# A helical minibinder against a glutaredoxin domain

The starting design was a 75-residue minibinder that laid two helices against a glutaredoxin domain-containing protein from Bilateria.

Target sequence: MGNFFTKAPIASSPEFAKFVEKTIHENCVVVFSKTYCPHCNTVKTIFDNLRVNYKTIELNRREDGEQIMSVLQEISQKRTVPRVFVNGDCIGGCDDTKALYKSGKLQEKINECSEMKETS

Starting binder: SILRILIRILIRQNYTAYYTFQALRVAAGEGSPEAQRLREAKEIVAEFFEDAIDRLERALEREERRARRLGLPPQ

Backbone model:
């Protein structure tokens, strides 16, 4: 029985894992996106409404998009967009982001980006 | 071109599938085992649509690059 249960995207590409890690830690909000996806636009609108800066990575416009998606799959267990990170943590996709927004918890997570920087 | 039409069709079908799963989850009741299975199925279907759309976008880009190399108008 071969390794078909072991995902090939497991950290076999450390340069892409380093890219994702750097991106999600350098930016409070990161949205991994595809330009054709309406749900990605919904998530972006949520952050626009909160007046929060966010980094967008359009996977279908990058030659390394599939490799980046493989890293996201390892982290989140999902290969669909949007994949949303706040303060270095994956919060999920569109449904997850909307739920946190409606409950007020999304703003709380965003506020932690600033509070963590101020804490020694 | 045909590829542009197919891409638009698949994007719309993916959107329709999303709302179908959402309606079925509501009918099954949030927190039920059936609602959880529907959530998992939604992800499988979404992944299928995204893969198909991505492949068609790449095919369209190849057609457009070939047309430019041959001096043909965009499709």

On the first helix, I11 rested against target Y36, Y15 against target P38 and H39, and Y18 against target H39 and D95. Binder R25 and K42 both formed salt bridges with target D95. The second helix gathered E50, I53, D54 and E57 around target Y36, with E50 and D54 also pairing with target K34.

All structures and outcomes here came from computational prediction, not from measurement. Each mutant was compared with its parent, the best design up to that point.

## The first helix and target P38

The first mutant, Y15F, removed the hydroxyl from the tyrosine lying against target P38 and H39. It was predicted to weaken binding and was dropped. The mutant could not be placed reliably on the target, so the cause was unclear, though a ring able to form a hydrogen bond may suit this position.

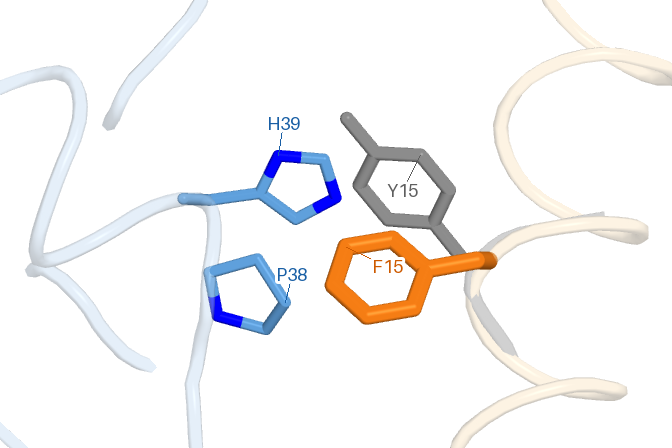
Y15F overlaid on the parent's pose near target P38 and H39, with the old side chain in gray, the new one in orange and target residues in blue. In every panel, a dashed line is a polar contact in that particular model; only those that persist from model to model count as bonds in the text.

Y15W enlarged the same ring and came with T20I, at a position with no lasting target contact. Predicted affinity rose, and this mutant became the parent. W15 lay against target P38 and N41, while binder Y18 left target D95 to touch target P38 and hydrogen bond with target T42. I20 stayed out of the interface, making the broader ring the likelier cause, although the mutations were not tested apart.

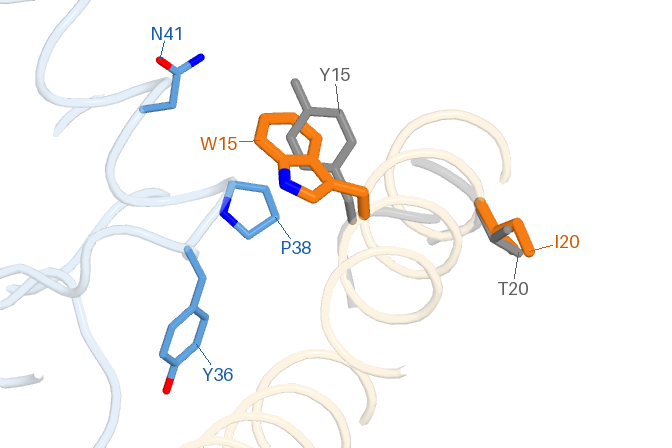
Y15W and T20I near target Y36, P38 and N41, with the old binder overlaid on the new pose.

N14Y replaced an asparagine that touched only target P38. The mutation was predicted to stabilize the complex and was carried forward. Y14 stretched across target Y36, C37, P38 and H39, and its neighbor W15 gained a hydrogen bond to the backbone of target Y36. The flat ring probably covered surface that the short amide could not reach.

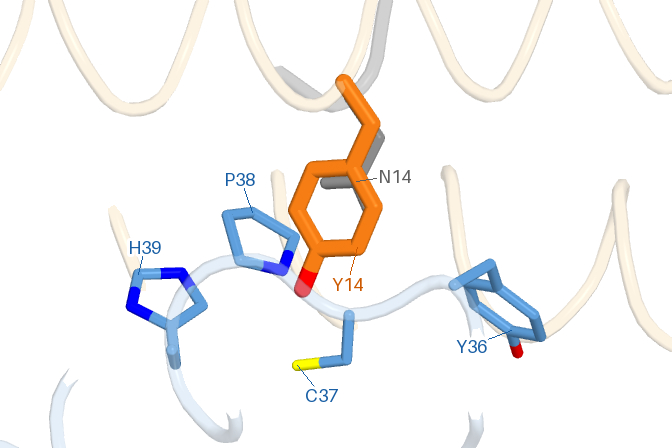
N14Y beside target Y36, C37, P38 and H39.

## Around target D95, H39 and Y36

E30V, R39E and R58G came together. Binder E30 had grazed target K102, R39 had leaned on target D95, and R58 had no regular partner. The combination was expected to reduce affinity and was discarded. E39 put a negative charge beside target D95, suggesting repulsion. V30 and G58 made no lasting contacts, but glycine could also have loosened the second helix.

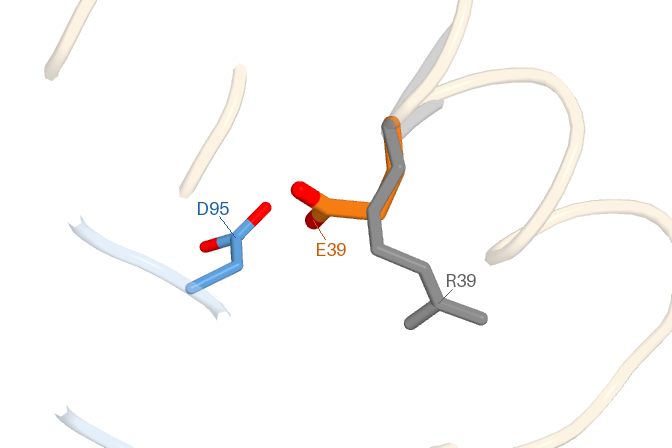
R39E beside target D95.

The next mutant combined Y14T, Y18T and E47S. Y14 had spanned target Y36 through H39, Y18 had met target P38, H39 and T42, and E47 had touched target T80. Predicted affinity fell sharply, leaving the parent in place. No dependable bound arrangement emerged. Threonine is much smaller than tyrosine and less suited to helices, so lost aromatic packing was a plausible cause, though E47S may have contributed.

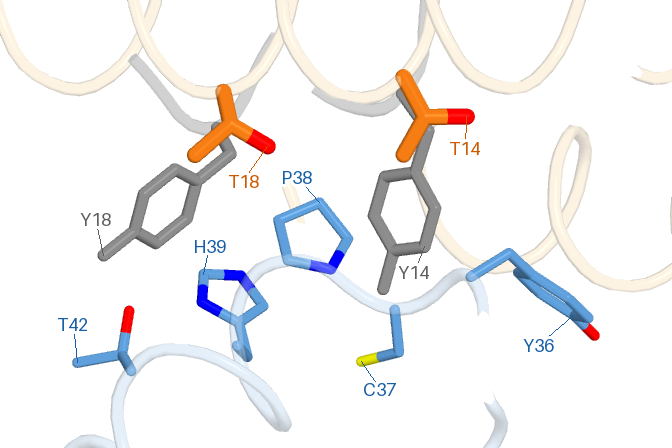
Y14T and Y18T near target Y36, C37, P38, H39 and T42.

E30D shortened the loop residue near target K102, while E50Q neutralized a glutamate that contacted target K34, Y36, T80 and V81. The pair was predicted to be neutral and was not kept. D30 still grazed target K102. Q50 lost the salt bridge to target K34 but preserved the other contacts, including a hydrogen bond to the backbone of target V81. Binder R25 also lost its bridge to target D95. Shape and hydrogen bonding seemed to matter more than charge at position 50.

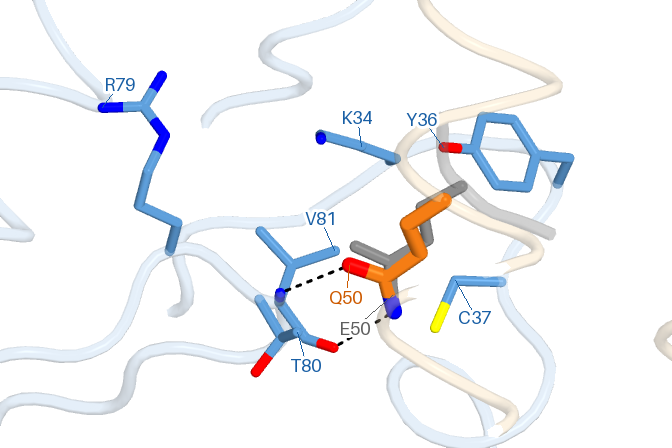
E50Q among target K34, Y36, T80 and V81.

D54N made a similar acid-to-amide swap one helical turn away. D54 had formed a salt bridge with target K34 and a hydrogen bond with target Y36, while sitting near the negative target E66. This single mutation was predicted to destabilize the complex severely and was rejected. N54 lost both bonds and only skimmed target Y36 and E66, and binder E50 lost its packing against target Y36. The carboxylate apparently anchored this region despite the nearby like charge.

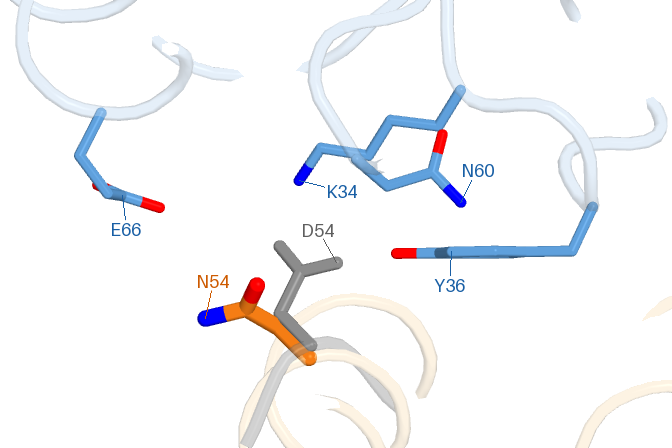
D54N among target K34, Y36, N60 and E66.

W15P and I44D replaced the tryptophan that met target Y36, P38 and N41 and an isoleucine outside the interface. Together they were predicted to be strongly deleterious, and neither was kept. P15 hardly reached target P38, D44 found no partner, and binder Y18 lost its hydrogen bond to target T42. Proline removed the broad aromatic surface and probably distorted the helix, while D44 may have disturbed the binder's own packing.

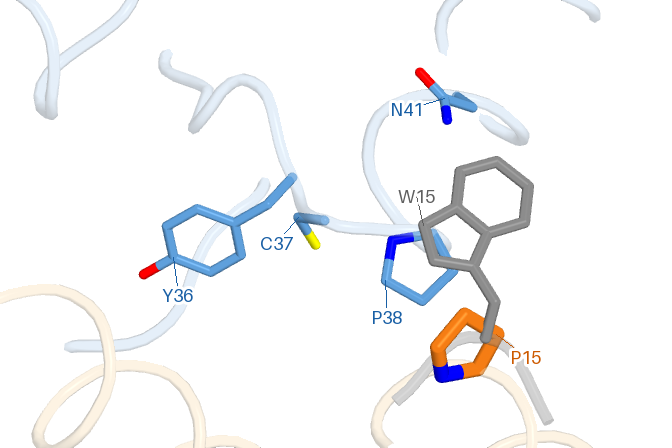
W15P beside target Y36, C37, P38 and N41.

I11R changed a residue resting on target Y36, and K42L replaced a lysine that touched target H39 and paired with target D95. This mutant was predicted to weaken binding, so the parent stayed. R11 still met target Y36 and L42 still met target H39, but the salt bridge was gone. Binder Y14 and W15 adjusted their contacts, and binder E43 and E50 lost theirs with target T80. A flexible, charged arginine may fit position 11 less well than isoleucine, though its effect could not be separated from that of K42L.

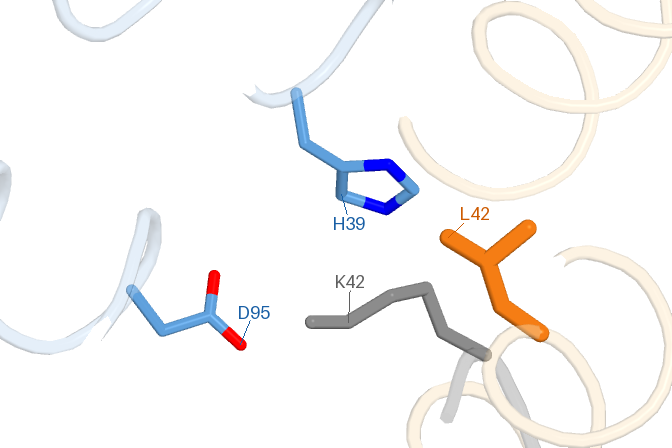
K42L near target H39 and D95.

E43K reversed the charge of a residue hydrogen bonded to target T80, and E50L put a hydrocarbon side chain where glutamate had engaged target K34, Y36, T80 and V81. A large drop in predicted affinity ruled the pair out. Its placement on the target was too uncertain to interpret. Unlike glutamate or glutamine, leucine offers no side-chain hydrogen bonds, which might explain part of the loss.

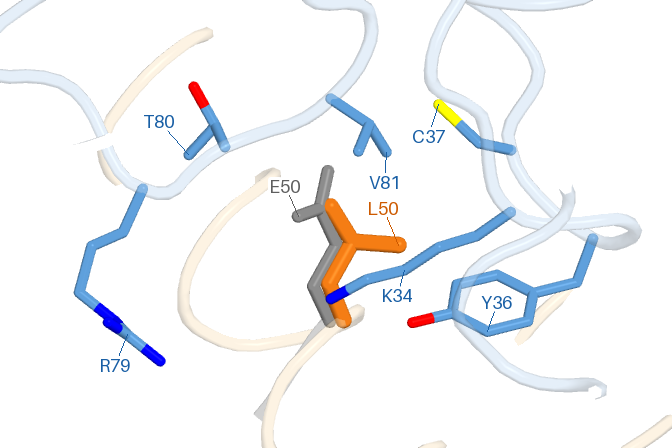
E50L overlaid on the parent's pose near target K34, Y36, T80 and V81.

Another mutant joined A35G, K42D and E50Q. A35 had no lasting target contact, K42 had met target H39 and D95, and E50's partners included target K34 and Y36. The trio was expected to enhance affinity and became the new parent. G35 stayed off the target, D42 hydrogen bonded to target H39, and Q50 again kept everything except its salt bridge. Binder Y14 gained a hydrogen bond to target H39, W15 reached target C37, and Q22 bonded to target K98, although E43 released target T80. Because E50Q had appeared neutral alongside E30D, a better fit around target H39 was a reasonable explanation, but no mutation was isolated.

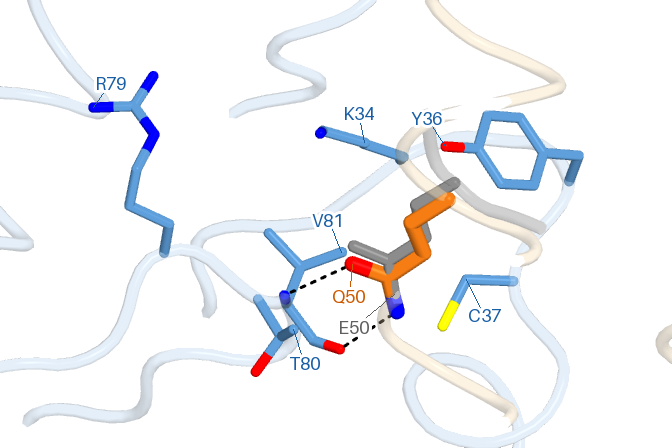
E50Q beside target K34, Y36, T80 and V81.

## The second helix and the connecting loop

L70R changed a leucine near the binder's C terminus that had no regular contact with the target. Predicted affinity was essentially unchanged, and the parent was retained. The arginine found no partner either, which probably explained the indifference.

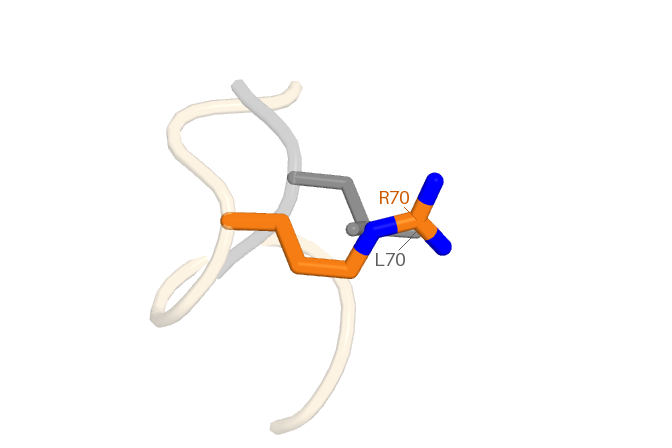
L70R with the old binder overlaid on the new pose and no target residue close enough to show.

D42S replaced the aspartate hydrogen bonded to target H39. It was predicted to be neutral and was not adopted. S42 made no persistent contact, and binder E57 lost a salt bridge to target R61. Neither lost bond looked essential, so the earlier gain may have owed more to removing lysine, or to the accompanying mutations, than to adding aspartate. K42L had also removed lysine, but I11R could have masked any benefit.

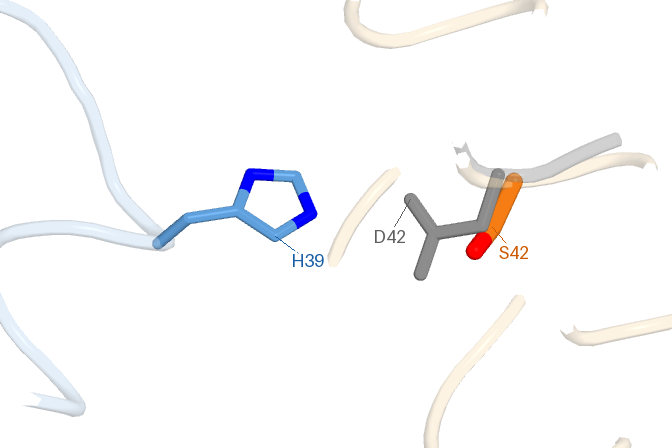
D42S beside target H39.

E30V returned on its own, at a loop position that had no stable target contact in this parent. It was expected to leave affinity about the same and was set aside. V30 also stayed clear of the target, while binder D42 came near the like charge of target D95. This hinted that R39E or R58G had caused the loss in the earlier mutant containing E30V, though the parent had since changed.

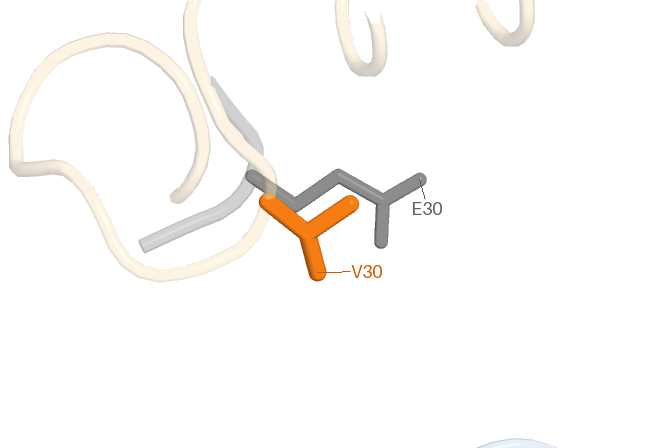
E30V, with no target residue close enough to show.

## Across both helices

I11M, W15Y and Y18L altered the first helix together. I11 had touched target Y36, W15 had engaged target Y36, C37, P38 and N41, and Y18 had met target P38, H39 and T42. The set was predicted to weaken binding greatly and was dropped. M11 kept its contact, and Y15 touched target P38 and bonded to target N41, but position 15 no longer held target Y36 or C37. L18 retained the packing without the hydrogen bond to target T42. Binder Y14 also lost target H39, and Q22 lost target K98, suggesting that smaller side chains had unsettled the fit along the helix.

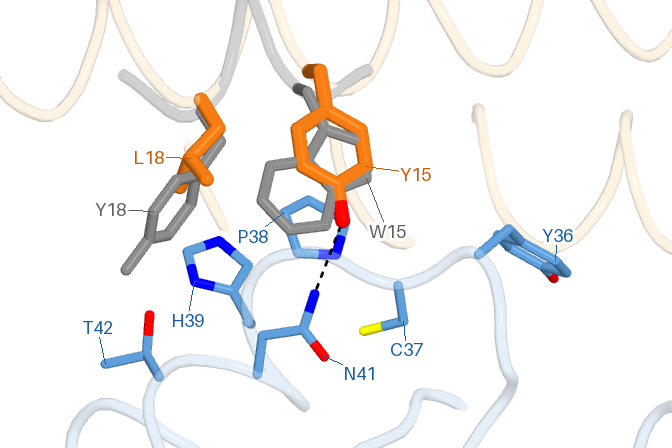
W15Y and Y18L near target Y36, C37, P38, H39, N41 and T42.

R25I, E57M and E61R changed three charged residues. R25 had paired with target D95 close to the positive target K98, E57 had contacted target Y36, N60 and R61, and E61 had no steady partner in this parent. The predicted stability of the complex hardly moved, and the parent stood. I25 left the interface, M57 kept only the packing on target Y36, and binder R61 brushed target N60 and E63. The lost salt bridges may have been worth little, as is common near solvent, or gains and losses may have cancelled.

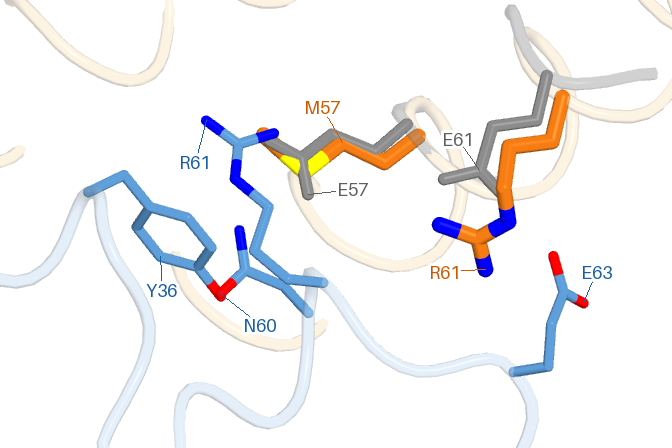
E57M and E61R near target Y36, N60, R61 and E63.

R39Y exchanged the arginine lying against target D95 for an aromatic ring. The change was predicted to be neutral and was not carried forward. Y39 rested on the same aspartate. A positive charge therefore seemed unnecessary here, although the mutant containing R39E had suggested that a negative one could be costly.

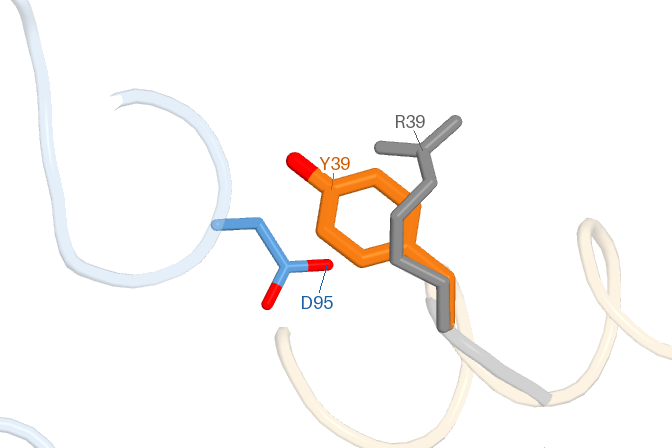
R39Y beside target D95.

I11K, E43G and I53R replaced both isoleucines touching target Y36, along with a glutamate near target D95. Predicted affinity fell steeply, and the mutant was rejected. K11 and R53 still reached target Y36, while G43 made no lasting contact. Packing was lost between binder W15 and target C37, binder D54 and target K34, and binder E57 and target Y36. Long cationic side chains probably made a poorer seat for the target's tyrosine, and glycine may have softened the helix.

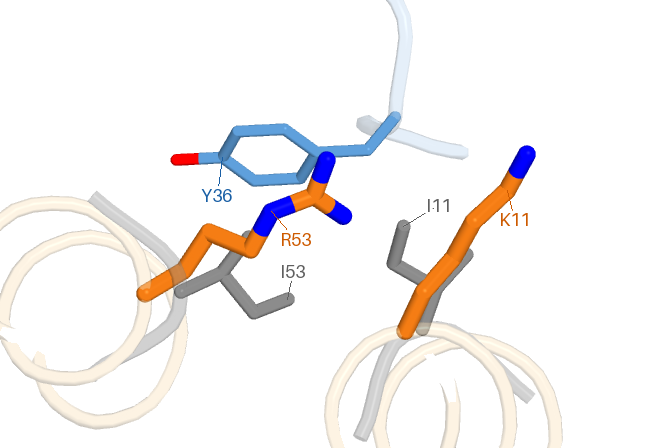
I11K and I53R beside target Y36.

## The whole interface

The best design carried N14Y, Y15W, T20I, A35G, K42D and E50Q. It was predicted to bind far more strongly than the starting design, and its interface was modelled with confidence.

Final binder: SILRILIRILIRQYWTAYYIFQALRVAAGEGSPEGQRLREADEIVAEFFQDAIDRLERALEREERRARRLGLPPQ

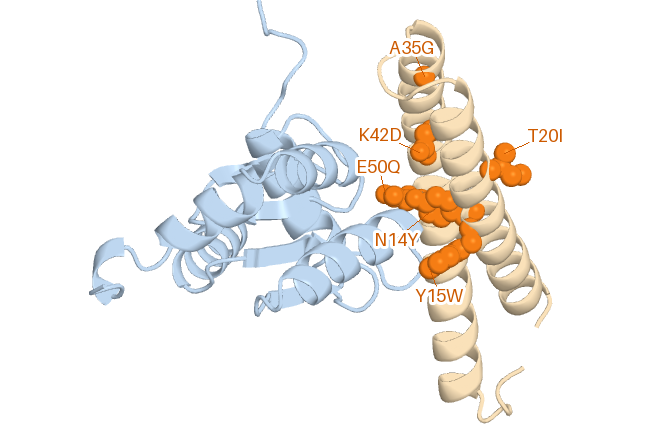
The final complex, with the target in pale blue, the binder in pale orange and side chains that differ from the start as orange spheres.

The predictions favored large aromatic side chains with hydrogen-bonding groups across the target's Y36 to T42 stretch: tyrosine at binder position 14, tryptophan at 15 and tyrosine at 18. They also favored aspartate at 54, bridging target K34 and Y36, where even asparagine was a poor substitute. Isoleucines at 11 and 53 appeared to suit the ring of target Y36, though that evidence came from combined mutations. Position 50 accepted either glutamate or glutamine, both able to hydrogen bond with the backbone of target V81.

Binder positions 25, 30, 39, 42, 57, 61 and 70 each tolerated at least one substitution, and several salt bridges looked dispensable. The changes to avoid, on these predictions, were shrinking the first helix's aromatics or neutralizing D54. The combined mutants also argued against proline at 15, positive charges at 11 and 53, leucine at 50 together with lysine at 43, and an acid at 39 facing target D95.